Designing a minibinder against FlgB

The starting design is a 71-residue minibinder that lays its strands and loops across the helices of its target, the flagellar basal body rod protein FlgB from Actinomycetes.

Target sequence: MLDDVTSVTLQAAMTGLAQRQRVTANNIANVETSGYIAQRVSFEDSLASAFNAGNPASTVVQQTASTDNSGVNGNNVNLSSEIVIDEETTMQNQLVAGALTAKYGLISTVLQG

Starting design: PKWLVVVTKLEGGVVTYLDDYFSDKDTGEDAVEEAIEYNDGKPNEYDVNKFPVLVREDPDSKIFVLLWRLG

Structure prediction before any mutation:
């Protein structure tokens, strides 16, 4: 992949989005699992910090336990919230992955020209 | 810069890259309104809080933007 700052930033974002998609899918799969604590993925603040430090590739994708209230079975998955996150993250993944692929193809064409 | 903006086109199930740029707008809503104007979308026709953000719709294609806060 070309090393311009935007492409590197998008690659870092894609990594974070992919992890969020996996974690959200796991939360949904465990919506009725006694004692299950939903996990959240955060990377956007780290992405901004890494970008401003001049090294977007140093972005850290963090996974932490949700602090949402647990029900009587000890499970704190909020299905409605997880579905929204899943839908947005899936679309973002598809667009970022498609954009990177297209951007590489566009740059290759110009260089051959 | 405060935002990284990436402009993509979805046509026939295929995603293409149109552009990326940095924006200094104060809020994400302002950055989306800027992206709508940049892509000749109609002001106030799109939900600026639904991500990815639709900024232009033609009969055969849609233009979506992705925003990342940087500052």
């Amino acid at each position: 992949m070309l090393d311009d700052v935007t492409s590197v930033t998008l690659q870092a974002a894609m990594t974070g989005l992919a992890q969020r998609q996996r974690v959200t899918a796991n939360n949904i799969a465990n919506v009725e699992t006694s004692g299950y604590i939903a996990q959240r993925v955060s990377f956007e603040d780290s992405l901004a910090s890494a970008f401003n430090a001049g090294n977007p590739a140093s972005t850290v994708v963090q996974q932490t336990a949700s602090t949402d209230n647990s029900g009587v079975n000890g499970n704190n998955v909020n299905l409605s919230s997880e579905i929204v996150i899943d839908e947005e993250t899936t679309m973002q993944n598809q667009l970022v992955a498609g954009a990177l692929t297209a951007k590489y193809g566009l740059i290759s064409t110009v260089l051959q020209g | 810069p405060k935002w990284l903006v990436v402009v993509t086109k979805l046509e026939g199930g295929v995603v293409t890259y149109l552009d990326d740029y940095f924006s200094d707008k104060d809020t994400g809503e302002d950055a989306v309104e800027e992206a709508i104007e940049y892509n000749d979308g109609k002001p106030n026709e799109y939900d600026v809080n639904k991500f990815p953000v639709l900024v232009r719709e033609d009969p055969d294609s849609k233009i979506f933007v992705l925003l990342w806060r940087l500052g």

The binder's Val15, Pro52, Phe64 and Leu66 gather around target Leu95, while its Trp68 reaches target Ala13, Leu47 and Val96. Binder Leu4 and Val6 cover target Thr6, Thr9 and Leu10, and binder Pro1, Phe22 and Leu70 meet target Phe51. The binder's Tyr17 and Asp20 both contact target Lys103. All structures and binding outcomes here are computed predictions, not measurements.

Round 1. Problem: How does the P52L variant bind compared with the starting design? Solution: It is predicted to bind about as well, so proline stays. In this binder loop, proline rests on target Met91 and Leu95. Leucine keeps Met91 and trades Leu95 for Gln92, while binder Phe64 loses touch with Met91, so the larger side chain seems merely to redistribute contacts.

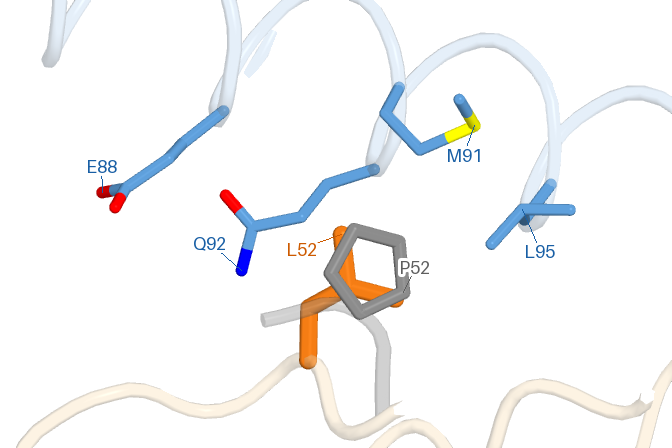
P52L beside target Glu88, Met91, Gln92 and Leu95, with the old side chain gray, the new one orange and the target's residues blue. Throughout, dashed lines are the polar contacts of just the one model drawn; a bond that most other predictions lack is treated as absent in the text.

Round 2. Problem: Is there any binding benefit from L66F? Solution: None; it is a predicted liability, and leucine stays. On the binder's fourth strand, both side chains lie against target Gln92, Leu95 and Val96. The contacts do not explain the loss, though a rigid aromatic ring may fit this helix surface less comfortably.

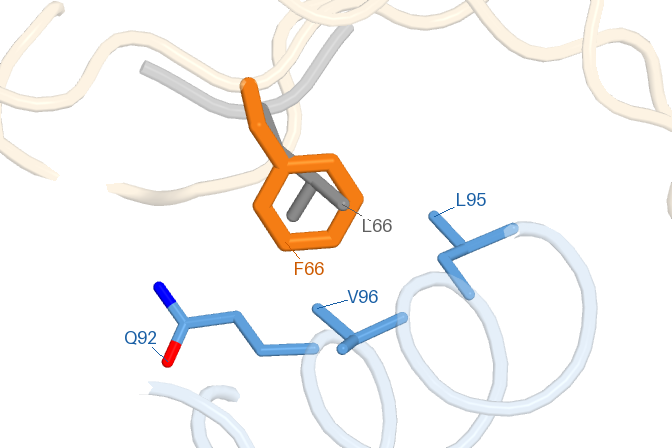
L66F with target Gln92, Leu95 and Val96.

Round 3. Problem: How does Y17L change affinity for the target? Solution: It is predicted to raise it, and this variant becomes the current lead. Tyrosine on the binder's second strand touches target Ala99, Ala102 and Lys103, whereas leucine touches only Ala99 and Lys103. Elsewhere, binder Phe22 gains target Val5, some packing is lost, and binder Asp20 nears the like charge of target Asp4. A compact nonpolar side chain may simply sit better against alanine and the hydrocarbon stem of lysine.

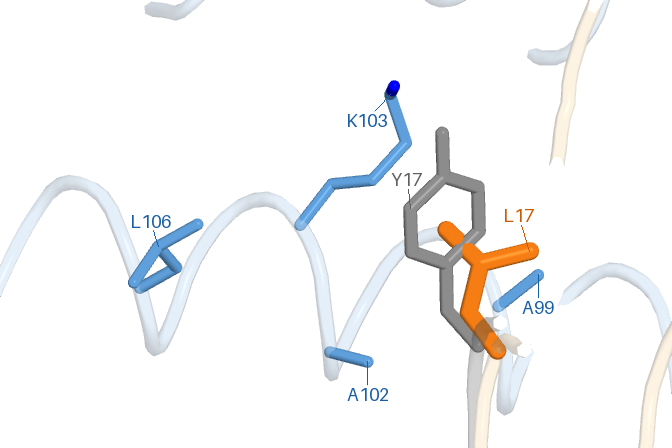
Y17L with target Ala99, Ala102, Lys103 and Leu106.

Round 4. Problem: What does N49R+R69F do to binding? Solution: Nothing notable; predicted binding holds steady, and neither change is kept. Binder loop position 49 has no lasting target contact as asparagine or arginine. Position 69, on the fourth strand, only grazes target Glu44 and Ala48 in either form, which may be why losing its charge matters little.

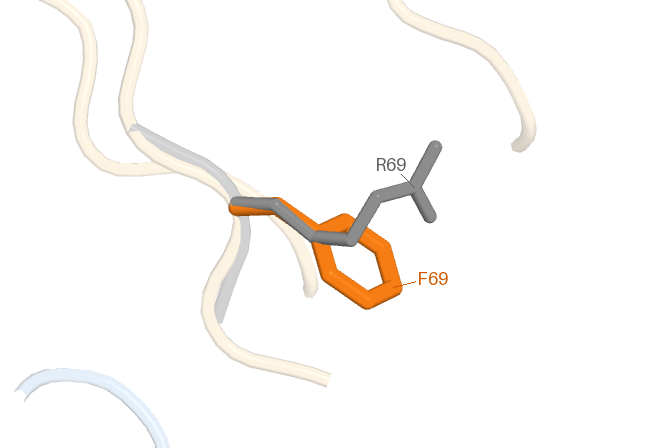
R69F, with no target residue near enough to be drawn.

Round 5. Problem: How does the D20N variant bind compared with the current lead? Solution: It is modelled to bind much as the lead does, so aspartate stays. On the binder's second strand, Asp20 hydrogen-bonds to target Thr6 and forms a salt bridge with Lys103, but lies near target Asp4. Neutral asparagine instead hydrogen-bonds to Lys103 and leans against it. Relief from repulsion may offset the lost interactions.

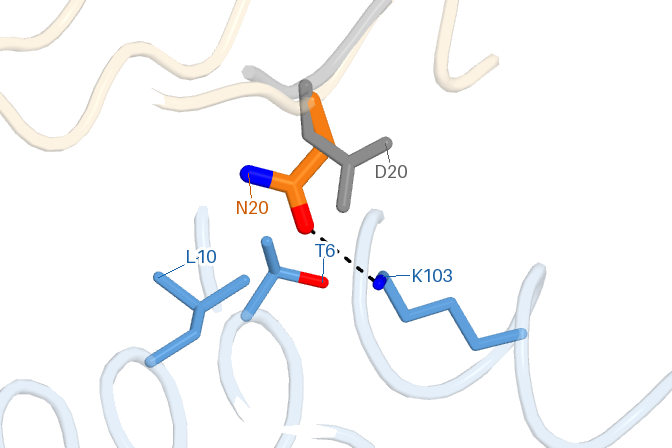
D20N with target Thr6, Leu10 and Lys103.

Round 6. Problem: Does L10V bring any binding benefit? Solution: No benefit and no harm are predicted, and the lead stands. Binder Leu10, on the first strand, only brushes target Gln94, and valine only brushes Leu95. So marginal a position probably has little packing to lose.

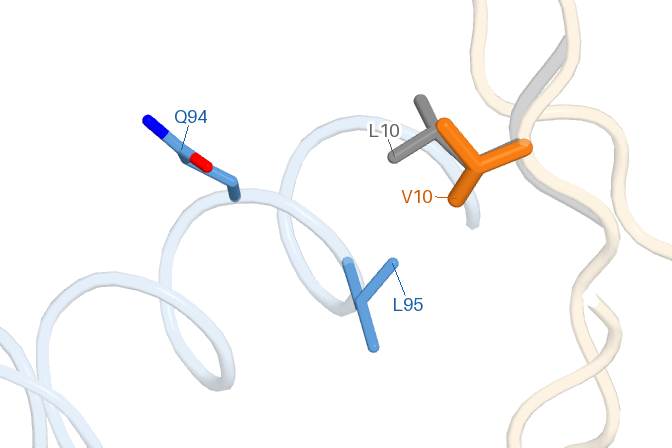
L10V near target Gln94 and Leu95.

Round 7. Problem: How does L17E change affinity for the target? Solution: It is expected to lower it, so leucine stays. Glutamate keeps the contact with target Ala99 and replaces packing against Lys103 with a salt bridge. A charged group must shed water to enter an interface, and the new pairing may not repay that cost.

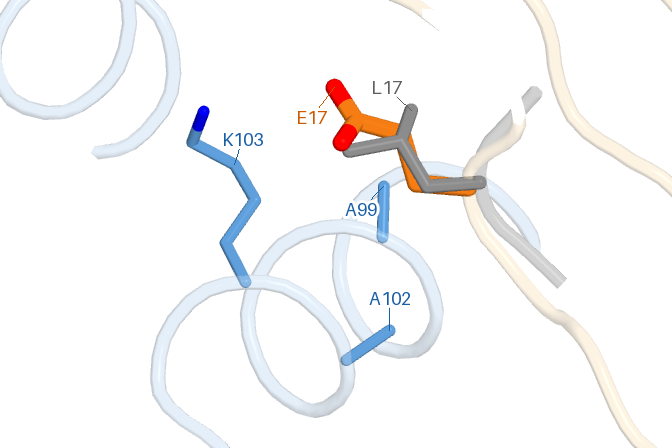
L17E with target Ala99, Ala102 and Lys103.

Round 8. Problem: What does F22Y+W68F do to binding? Solution: It weakens predicted binding, and the pair is dropped. Binder Phe22, on the second strand, nestles against target Val5, Thr6 and Phe51, but tyrosine only skims Val5 and Phe51. On the fourth strand, Phe68 keeps tryptophan's contacts with target Leu10, Ala13 and Leu47 while exchanging Val96 for Thr9. Binder Val6 also loses target Leu10. The added hydroxyl may suit a largely nonpolar patch poorly, but the effects of the two changes cannot be separated.

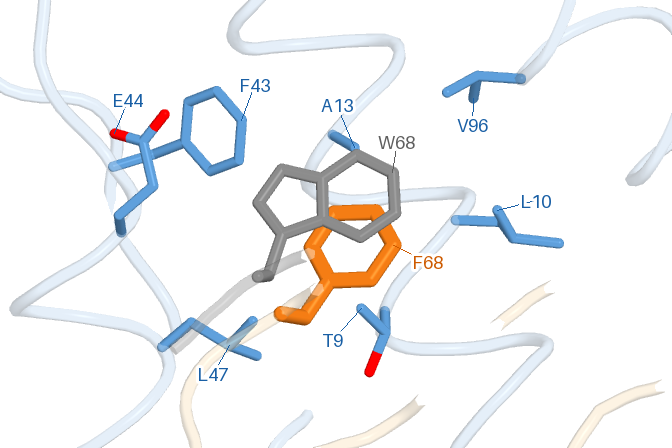
W68F among target Thr9, Leu10, Ala13, Leu47 and Val96.

Round 9. Problem: How does the L70I variant compare with the current lead? Solution: It is predicted to bind about equally well and is not adopted. In the binder's final loop, both isomers lie against target Phe51 and make a backbone hydrogen bond to Asn52. Their different branching appears unimportant here.

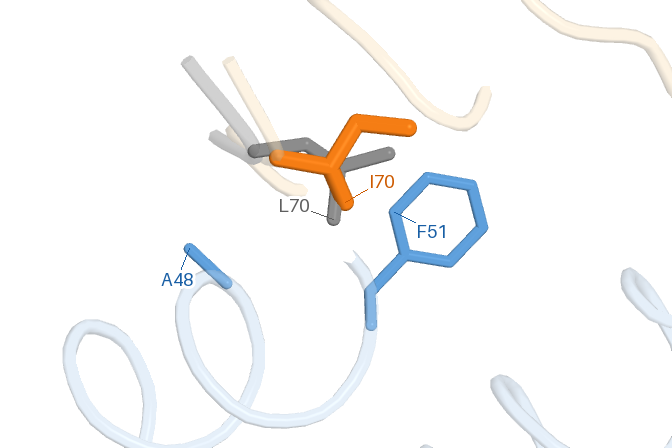
L70I beside target Ala48 and Phe51.

Round 10. Problem: Is there any binding benefit from L70R? Solution: None; it is a liability in the prediction, so leucine stays. Arginine still touches target Phe51, but the backbone hydrogen bond to Asn52 disappears. The binder also shifts: despite some new contacts, its Pro1, Val6 and Leu17 lose target Phe51, Leu10 and Ala99, respectively. A long, charged side chain here seems to disturb packing well beyond its own loop.

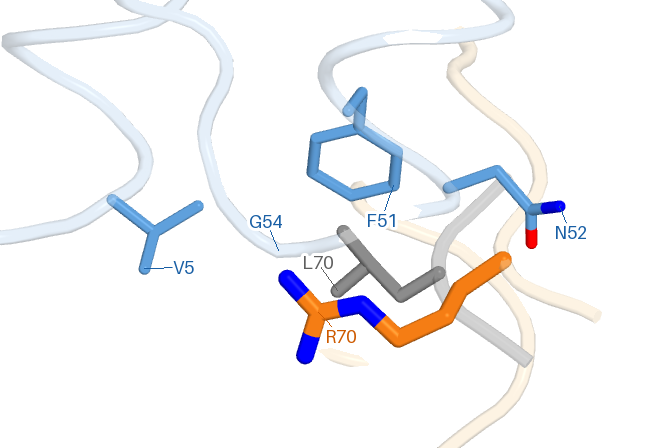
L70R, with the old binder laid onto the new pose, near target Val5, Phe51, Asn52 and Gly54.

Round 11. Problem: How does F51P+W68F change affinity for the target? Solution: It raises the computed affinity, and both changes enter the current lead. The binder's own Phe51, in a loop, hardly reaches target Glu88 and Gln92, whereas proline settles against Gln92. Binder Phe68 retains tryptophan's contacts with target Leu10, Ala13, Leu47 and Val96 and adds target Leu17. Proline may steady the loop, and the smaller ring may fit well between the helices. However, W68F also belongs to the losing pair in round 8, and neither change can be credited alone.

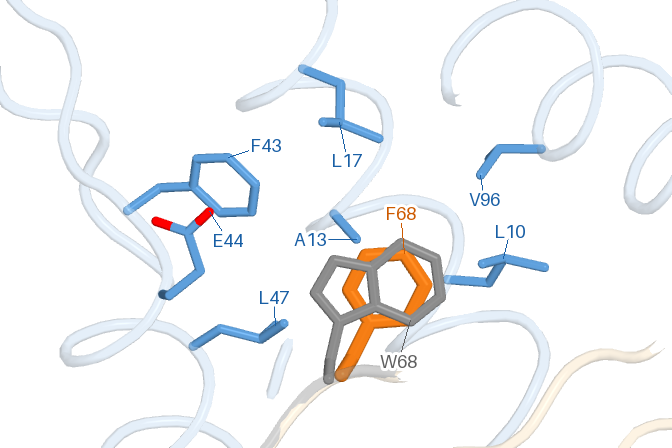
W68F among target Leu10, Ala13, Leu17, Leu47 and Val96.

Round 12. Problem: What does L17M do to binding? Solution: It weakens modelled binding, so leucine stays. Methionine touches the same target residues, Ala99 and Lys103. Although some contacts appear elsewhere, binder Leu4 and Val6 both lose target Leu10, and binder Asp20 loses its salt bridge to Lys103. This suggests that leucine's branched shape matters as well as its nonpolar character.

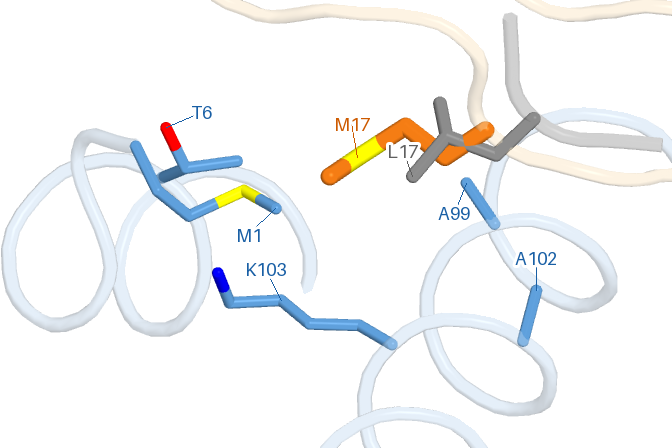
L17M with target Met1, Thr6, Ala99, Ala102 and Lys103.

Round 13. Problem: How does the P1K variant bind compared with the current lead? Solution: It is expected to bind about the same, and proline stays. Either residue at the binder's amino terminus rests on target Phe51. Lysine's hydrocarbon stem can probably stand in for the proline ring.

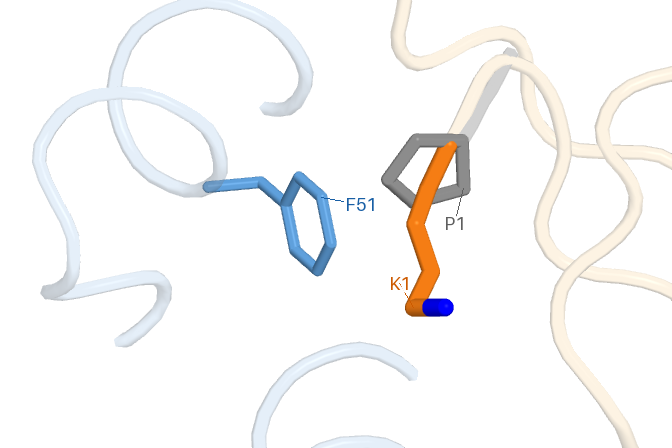
P1K beside target Phe51.

Round 14. Problem: Does G28P bring any binding benefit? Solution: Yes, a predicted benefit, and it joins the current lead. Neither residue at this spot in the binder's first helix makes sustained contact with the target, so direct contacts offer no explanation. Elsewhere, binder Pro51 gains target Glu88 and binder Pro52 gains Gln92. Proline restricts the backbone far more than glycine and may adjust how the fold presents that loop.

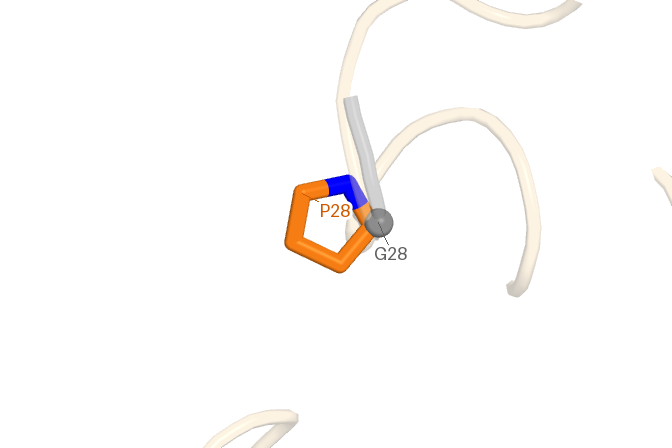
G28P, with no target residue close enough to be shown.

Round 15. Problem: How does F64Y change affinity for the target? Solution: It leaves predicted affinity about unchanged, so phenylalanine stays. Phe64, on the binder's fourth strand, contacts target Met91 and Leu95, while tyrosine keeps only Leu95. The Met91 contact comes and goes in earlier rounds too and may contribute little.

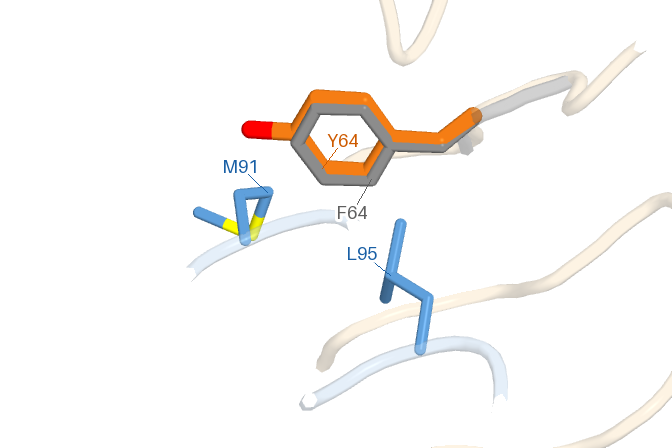
F64Y with target Met91 and Leu95.

Round 16. Problem: What does L17Y do to binding? Solution: It greatly weakens predicted binding, and leucine stays. Tyrosine again touches target Ala102 as well as Ala99 and Lys103, but binder Pro51 loses target Glu88 and binder Pro52 loses Gln92. The bulky ring may gain its local contact at the expense of the wider fit, consistent with round 3.

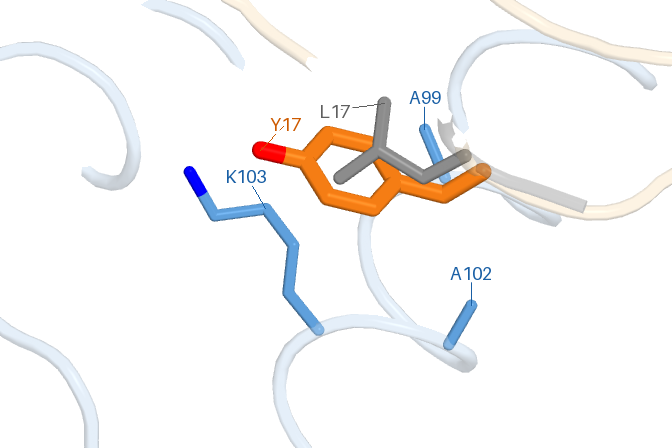
L17Y with target Ala99, Ala102 and Lys103.

The best design overall is the lead from round 14. It carries Y17L+G28P+F51P+W68F, ranks far above the start in predicted binding, and has a confidently modelled interface.

Final design: PKWLVVVTKLEGGVVTLLDDYFSDKDTPEDAVEEAIEYNDGKPNEYDVNKPPVLVREDPDSKIFVLLFRLG

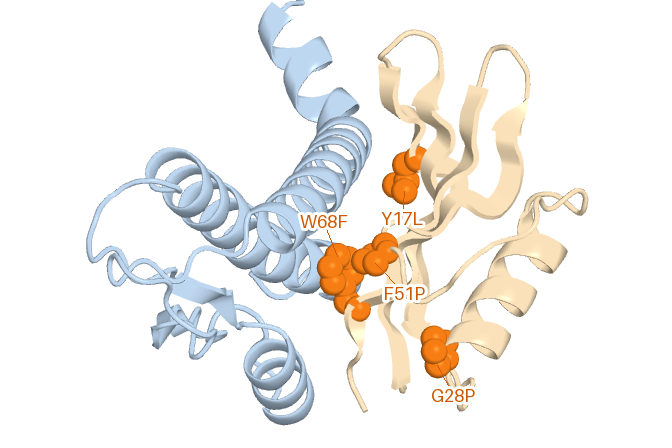
The whole final complex, with the target pale blue, the binder pale orange and the side chains that differ from the start as orange spheres.

The predictions favor a largely nonpolar binder face against FlgB's helices. Binder Thr8, Val15, Pro52, Phe64 and Leu66 surround target Leu95, with leucine preferred to phenylalanine at position 66. Binder Leu4, Val6 and Phe68 cover target Leu10, while binder Pro1, Phe22 and Leu70 meet target Phe51. Position 70 accepts leucine or isoleucine, both preserving the backbone hydrogen bond to target Asn52.

The clearest preference is for compact, branched leucine at binder position 17, against target Ala99 and Lys103. Nearby, binder position 20 can engage Lys103 with either aspartate or asparagine. Binder Pro51 and Phe68 are favored as a pair, and Pro28 appears to help indirectly. The predictions argue against tyrosine, methionine or glutamate at binder position 17, arginine at 70, and Tyr22 combined with Phe68.